# Designing a minibinder for a Conidiobolus coronatus C2 domain-containing protein

The target is a C2 domain-containing protein from Conidiobolus coronatus.

Target sequence: MTKILVDVIAARNLKGEDGLLGKNDPYLQLKVGNMLTGQKHKTKTHKNVGSQVDFGESFEFDVHENDDLKVRLYDDDTIMDDKIGEAKIPLRGLFEHGQLQSWFPLGEGSKCNGEVLLNIHT

Starting binder sequence: GSIDIAMSEYGIFVIDWDPPDGPPRARFFIEDSEPPPDFSPAQRAAFLAALAEFRAELRRRRAA

Computed backbone of the complex, before any changes:
């Protein structure tokens, strides 16, 4: 097991429902591991966000080299949160290379519903 | 170099941990993408297999 840090920096190009402004209240959920041994963190919910939001939060995980980082962007709703998109990010190379910073597209089917900027490092 | 390929809900992430001209990078590919010209034969095969699995998954979702 090795500790990593995931800096959740920002999201961009977020899509509203059919162009409606100010509908999204996004938060990002991050998971490593399975349901029995898994680690979960989530960012604060940001209210009434347009196409861009700054998160500025960091989370620590204990990981094995074969783990994936699972990220899901949700729209926080009073009835039920809606998944905006998700990605699964393999971590194998991180232990050799130390850091990966990139925008990770999140989406549904063949469409991108936004991107999240993550810095993942040891 | 060393790459990892993962399937998402709407495409494929390819993480290139050792690109020739920079730090590690992630690239995203949709269902109609072609393998990058810089992939080795083994990388191309892995990419096309992942893309075929992604297309099958999309077909299942559309039928449901």
């Amino acid at each position: 097991m090795t500790k990593i840090l995931v800096d959740v920096i920002a999201a961009r190009n977020l899509k509203g429902e059919d162009g409606l402004l100010g509908k999204n209240d996004p938060y990002l959920q991050l998971k490593v591991g399975n349901m029995l041994t898994g680690q979960k963190h989530k960012t604060k919910t940001h209210k009434n966000v347009g196409s861009q939001v700054d998160f500025g939060e960091s989370f620590e995980f204990d990981v094995h080299e074969n783990d994936d980082l699972k990220v899901r962007l949700y729209d926080d709703d009073t009835i039920m949160d809606d998944k905006i998109g998700e990605a699964k990010i393999p971590l194998r190379g991180l232990f050799e290379h130390g850091q990966l910073q990139s925008w990770f597209p999140l989406g549904e089917g063949s469409k991108c519903n936004g991107e999240v900027l993550l810095n993942i490092h040891t | 170099g060393s790459i990892d390929i993962a399937m998402s809900e709407y495409g494929i992430f390819v993480i290139d941990w050792d690109p020739p001209d920079g730090p590690p990078r992630a690239r995203f590919f949709i269902e109609d993408s072609e393998p990058p010209p810089d992939f080795s034969p083994a990388q191309r095969a892995a990419f096309l297999a992942a893309l075929a699995e992604f297309r099958a998954e999309l077909r299942r979702r559309r039928a449901a």

All structures and binding effects described here are computed predictions, not measurements.

## Round 1: D4E, I15V and A26Q

With the starting binder as the template, what do D4E, I15V and A26Q do together?

The variant underperforms in silico and is dropped. In the template, binder Asp4 forms a salt bridge with target Arg92, Ile15 rests against target Pro90 and Leu100, and Ala26 meets target Phe104. The variant cannot be placed reliably, so none of these three strand changes can be singled out.

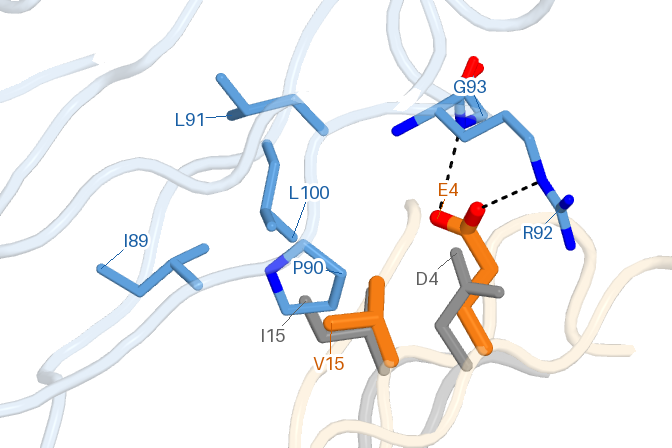
D4E and I15V near target Pro90, Arg92 and Leu100, with old side chains gray, new ones orange and target residues blue. Only one of the repeated predictions is pictured each time, with dashes for its possible hydrogen bonds; some don't hold up in repeat predictions, and the text doesn't count them.

## Round 2: I30T

How does I30T, in a binder loop, fare?

It is predicted to be harmless but no improvement, and the template stays. Binder Ile30 has no lasting contact, whereas the smaller, polar threonine reaches target Ser110. The binder shifts, gaining hydrogen bonds to target Gly93 and Lys88 while its Glu9 and Tyr10 lose some packing, so the effects may cancel.

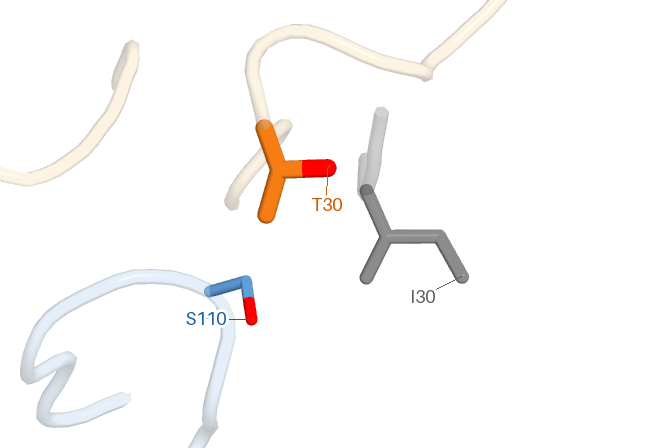
I30T beside target Ser110.

## Round 3: F28W

What comes of enlarging an aromatic side chain with F28W?

The calculation has no real preference, so the binder keeps Phe28. Both rings lie against target Pro105, and tryptophan also reaches target Cys112. There seems to be room for extra bulk but little reward for it.

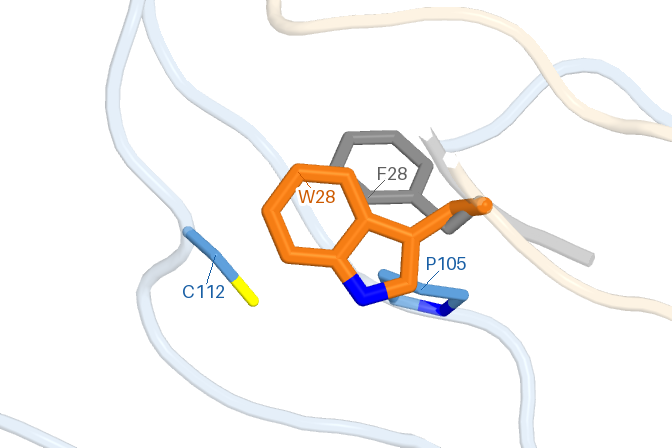
F28W with target Pro105 and Cys112.

## Round 4: R25H

Does R25H, in the binder's third strand, make a difference?

It performs about the same in silico and is not kept. Binder Arg25 only grazes target Leu100, and histidine likewise brushes target Leu100 and Ser102. Such marginal contact may explain the tolerance, although binder Glu9 and Tyr10 lose some packing elsewhere.

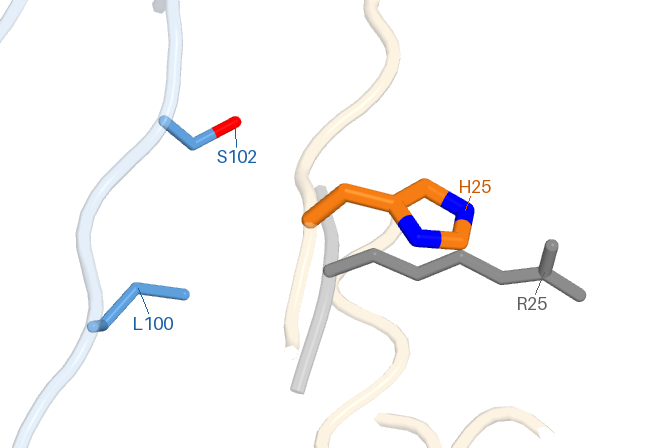
R25H near target Leu100 and Ser102.

## Round 5: D18R

What happens when D18R reverses a charge in a binder loop?

The change is expected to hurt, and the template stands. Binder Asp18 makes only glancing contact with target His97, yet the arginine variant has no dependable modelled position. That slight contact does not explain the loss.

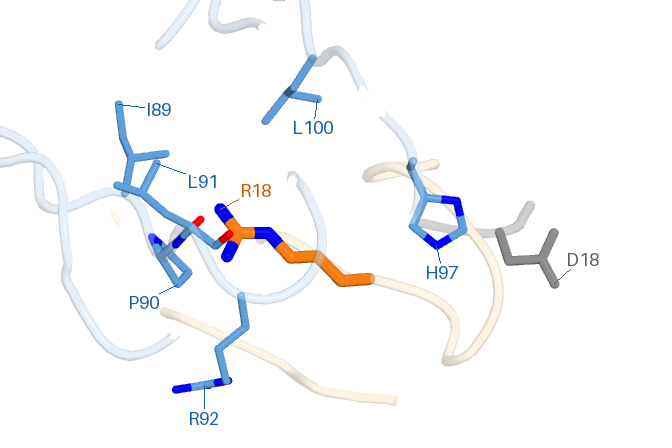
D18R overlaid on the template's pose, near target Arg92, His97 and Leu100.

## Round 6: Y10D, W17Y and A26V

How do Y10D, W17Y and A26V compare with the template?

The trio is disfavored by the calculation and set aside. Binder Tyr10 lies along the target stretch from Pro105 to Cys112, hydrogen bonding to its backbone. Binder Trp17 covers target Gly93, Leu94, His97 and Leu100, and Ala26 meets target Phe104. The variant's placement is uncertain. Trading a broad ring for a short, charged aspartate could cost packing, but the changes are not separated.

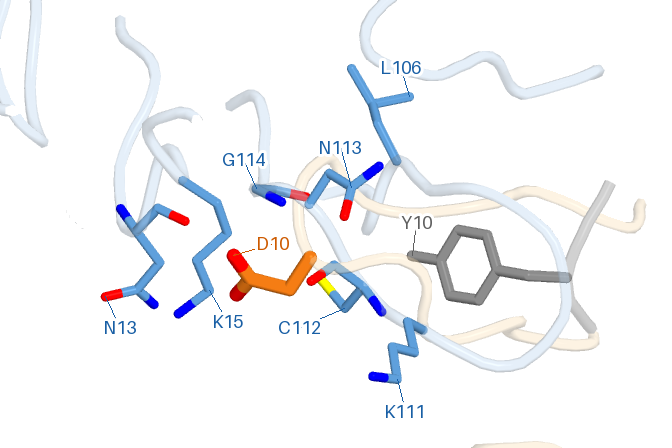
Y10D overlaid on the template's pose, near target Leu106, Lys111 and Cys112.

## Round 7: F13W, D18E and R61W

What is the effect of combining F13W, D18E and R61W?

The result is a predicted loss, and none is kept. Binder Phe13 nestles among target Ala87, Phe104 and Pro105, while binder Asp18 and Arg61 merely skim target His97 and Gly109, respectively. No trustworthy complex emerges. Crowding at position 13 is plausible, though the other changes may contribute.

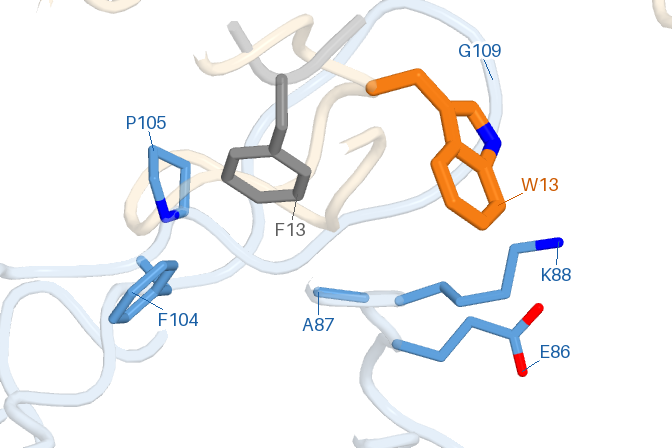
F13W overlaid on the template's pose, near target Ala87, Phe104 and Pro105.

## Round 8: F13E

What does F13E do on its own?

It is predicted to be harmful, so binder Phe13 stays. Its ring suits the nonpolar patch of target Ala87, Phe104 and Pro105. The variant cannot be positioned with confidence, probably because glutamate gives up that packing and brings a charge that prefers water.

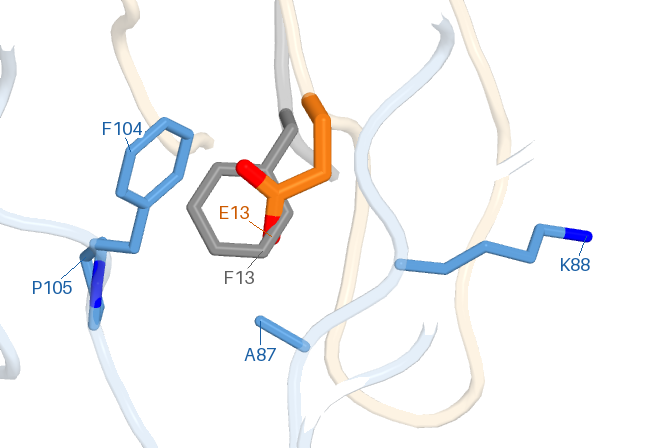
F13E with target Ala87, Lys88, Phe104 and Pro105.

## Round 9: S8T, W17Y and I30T

How do the loop changes S8T, W17Y and I30T fare together?

The variant outperforms the template in silico and replaces it. Binder Ser8 only brushes target Glu86 and Ala87, whereas Thr8 rests against target Lys88. Binder Tyr17 retains tryptophan's packing with target Gly93, His97 and Leu100, and its hydrogen bond goes to the backbone of target Leu94 instead of to His97. Binder Thr30 meets target Ser110.

The binder also shifts. Its Asp4 and Met7 gain hydrogen bonds to target Gly93 and Lys88, its Ile15 reaches target Phe104, and its Glu9 and Tyr10 lose some packing. I30T alone gives several of these contacts without benefit, suggesting that the gain needs at least one of the other changes.

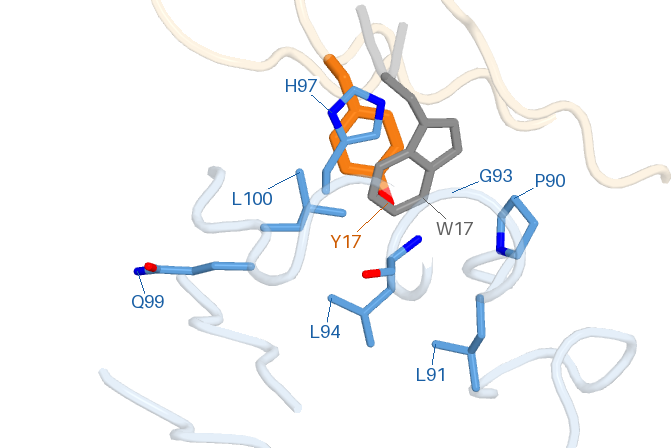
W17Y among target Gly93, Leu94, His97 and Leu100.

## Round 10: A42S

Does A42S, in the binder's helix, matter?

It is predicted to be neutral and is not adopted. Neither alanine nor serine makes sustained contact with the target, so the added hydroxyl has no evident partner there.

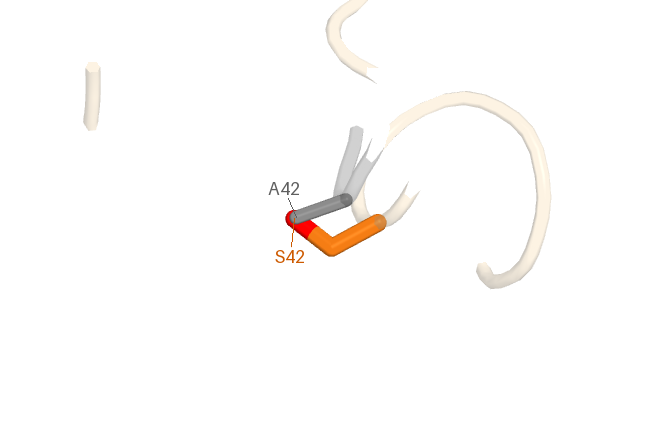
A42S, with no target residue close enough to draw.

## Round 11: D38E

What follows when D38E lengthens an acidic loop residue?

The variant underperforms in silico, leaving the template as it is. Binder Asp38 has no stable target contact, yet with glutamate the complex becomes uncertain. The contacts offer no explanation.

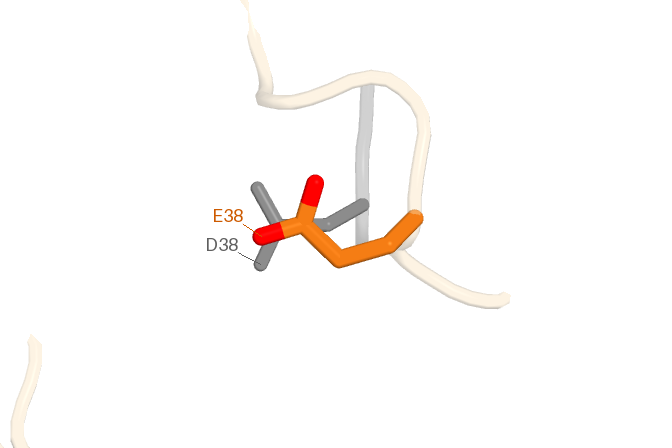
D38E, with no target residue within drawing range.

## Round 12: F13W

How does F13W fare as a single change?

It brings a large predicted loss and is discarded. In this template, binder Phe13 sits against target Ala87, Lys88 and Pro105, while the tryptophan variant finds no reliable fit. Taken with F13E, this suggests a site that suits a nonpolar ring of limited size.

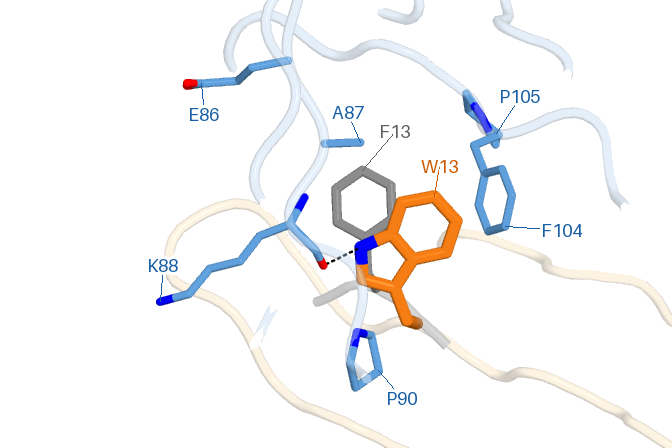
F13W near target Ala87, Lys88, Phe104 and Pro105.

## Round 13: R27Y, A42S and A52E

What do R27Y, A42S and A52E do in combination?

They are strongly favored by the calculation, and all three enter the template. Binder Tyr27, like the arginine it replaces, only grazes target Pro105. Helix positions 42 and 52 make no lasting target contact before or after, and binder Phe13 loses its packing with target Pro105.

These contacts do not explain the gain. Tyrosine's liking for strands or the binder's more negative charge might matter. A42S alone is neutral, and neither of the other changes is isolated.

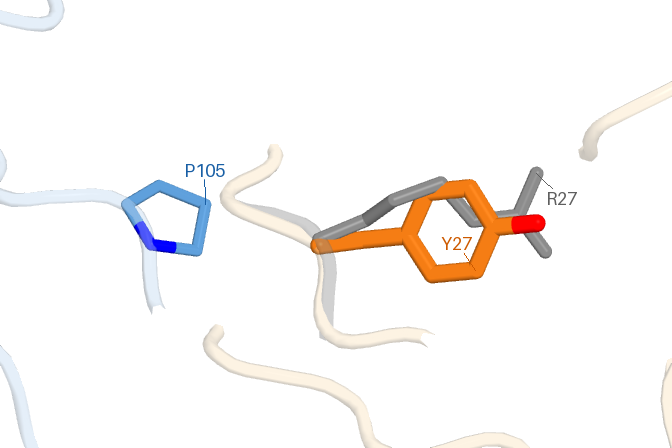
R27Y beside target Pro105.

## Round 14: A26N

What is the outcome of A26N in the binder's third strand?

It is expected to hurt badly and is not kept. Binder Ala26 makes a backbone hydrogen bond to target Ser102 and fits against target Phe104. The variant has no convincing placement, perhaps because a larger, polar side chain prevents that close approach. The losing combinations containing A26Q and A26V fit a need for small size without proving it.

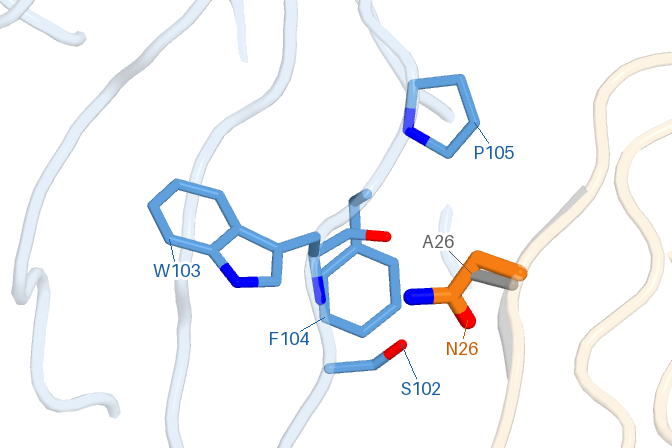
A26N overlaid on the template's pose, near target Ser102 and Phe104.

## Round 15: I15R

How does the design respond to I15R in its second strand?

The change is predicted to be very harmful, so binder Ile15 remains. Isoleucine contacts a hydrophobic cluster of target Pro90, Leu100 and Phe104. Arginine leaves the binding arrangement unresolved, and its long, charged side chain is probably a poor match for that surface.

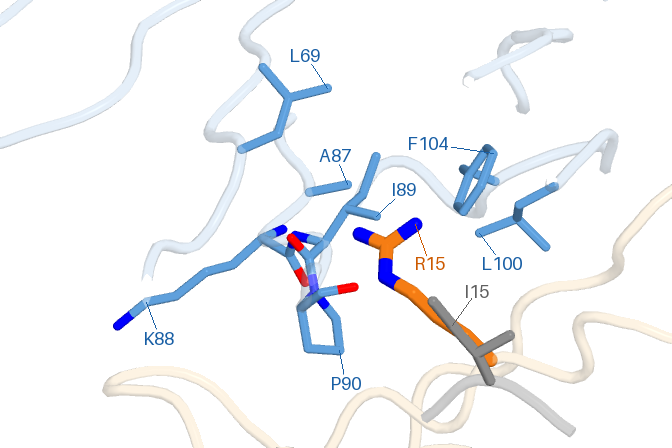
I15R overlaid on the template's pose, near target Pro90, Leu100 and Phe104.

## Round 16: M7L

What does M7L do in the binder's first strand?

Little difference is predicted, and the template keeps Met7. Both residues hydrogen bond to target Lys88 through their backbone, which probably explains why either side chain serves.

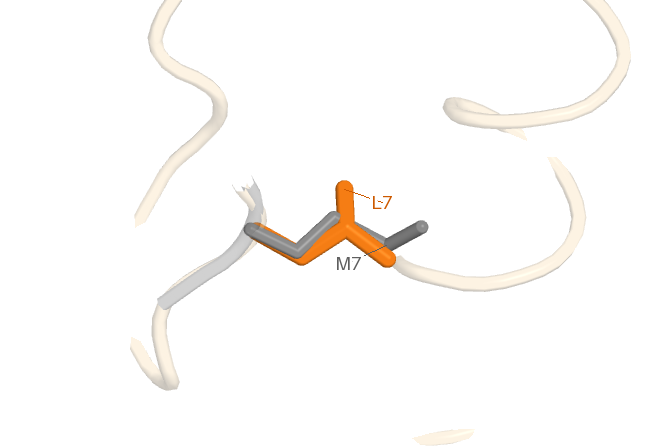
M7L, with no target residue near enough to show.

## Round 17: F13D, Y17P and Y27R

Where do F13D, Y17P and Y27R leave the design?

The variant underperforms by a wide margin in silico and is dropped. Three binder rings disappear: Phe13 against target Ala87 and Lys88, Tyr17 against target Gly93, His97 and Leu100, and Tyr27 at the edge of target Pro105. No dependable complex is modelled. Lost packing and proline's restricted backbone are plausible causes, but their shares are unknown.

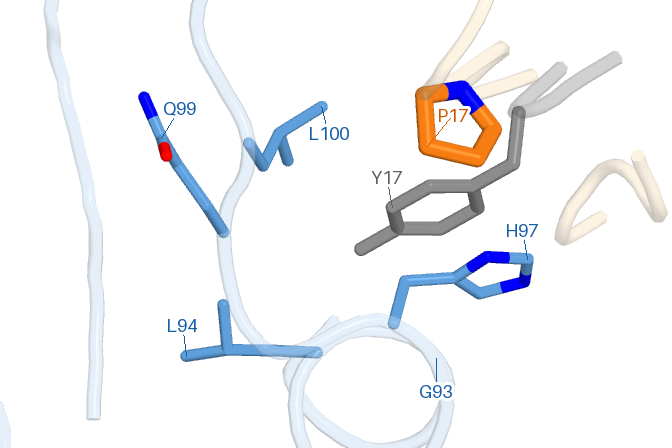
Y17P overlaid on the template's pose, near target Gly93, Leu94, His97 and Leu100.

## Round 18: D4S, Y10F and F28Q

What results from D4S, Y10F and F28Q together?

The set is strongly disfavored by the calculation, and the template holds. Binder Asp4 hydrogen bonds to the backbone of target Gly93, Tyr10 hydrogen bonds to target Glu86, and Phe28 lies over target Pro105 and Gly107. The changes remove a carboxylate, a hydroxyl and a ring, respectively. Any could matter, and the variant's position is too uncertain to tell.

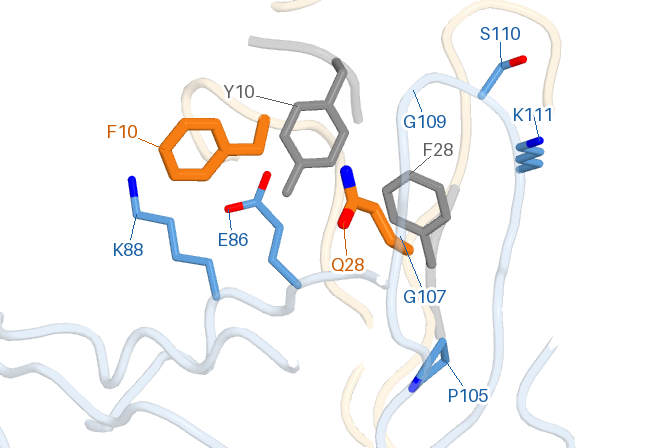
Y10F and F28Q near target Glu86, Pro105, Gly107 and Gly109.

## Round 19: T8A

What happens when T8A shortens a binder loop residue?

It gives a predicted gain and joins the template. Binder Thr8 leans on target Lys88, which alanine hardly reaches, while binder Asp4 gains a hydrogen bond to the backbone of target Arg92. The smaller side chain may let the neighboring strand settle more favorably.

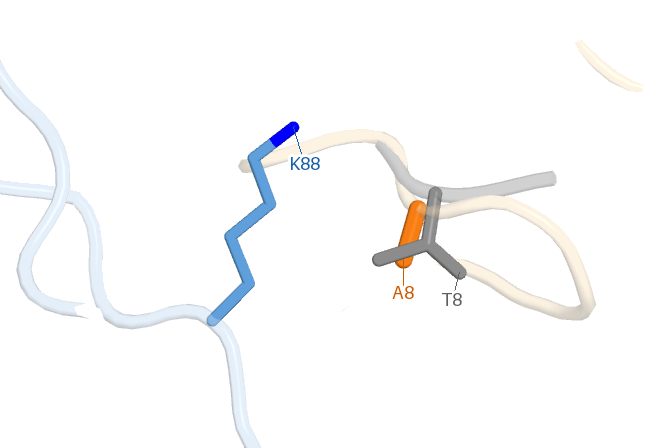
T8A beside target Lys88.

## The resulting design

The best design is the one from round 19. It carries S8A, W17Y, R27Y, I30T, A42S and A52E relative to the start, which it far outperforms in silico, and its interface is predicted with confidence.

Final binder sequence: GSIDIAMAEYGIFVIDYDPPDGPPRAYFFTEDSEPPPDFSPSQRAAFLAALEEFRAELRRRRAA

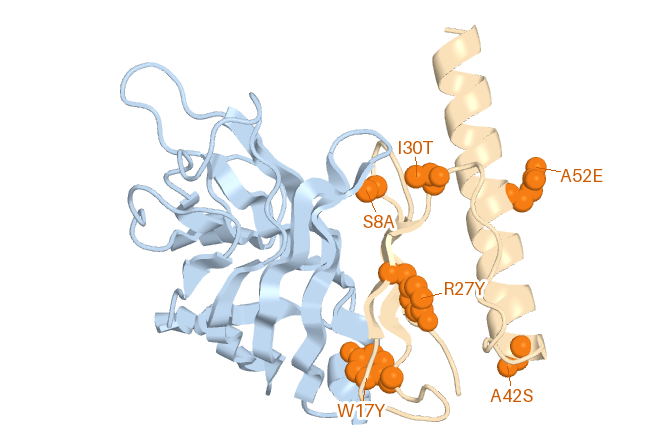
The whole final complex, with the target pale blue, the binder pale orange and side chains that differ from the start as orange spheres.

## What this target wants from a binder

The predictions favor a nonpolar center with closely matched sizes: binder Phe13 against target Ala87 and Lys88, Ile15 against target Pro90, Leu100 and Phe104, and a small Ala26 against target Phe104. An aromatic residue at binder position 28 covers target Pro105, with phenylalanine and tryptophan about equal where compared.

Around that center, the favored design sets the binder's Tyr17 ring against target Gly93, His97 and Leu100, and pairs its acidic Asp4 with target Arg92. Binder Ala6, Tyr10 and Thr30 add contacts with target Pro90, Gly109 and Ser110, respectively. Backbone hydrogen bonds link binder Met7 to target Lys88, and binder Pro24 and Ala26 to target Ser102. The calculation prefers alanine to threonine at binder position 8, and favors Tyr27, Ser42 and Glu52 as a group despite their scant contact.

The predictions argue against glutamate or tryptophan at binder position 13, arginine at 15 and a larger, polar residue at 26. They also disfavor D18R and D38E, so a binder residue with little target contact is not necessarily free to change.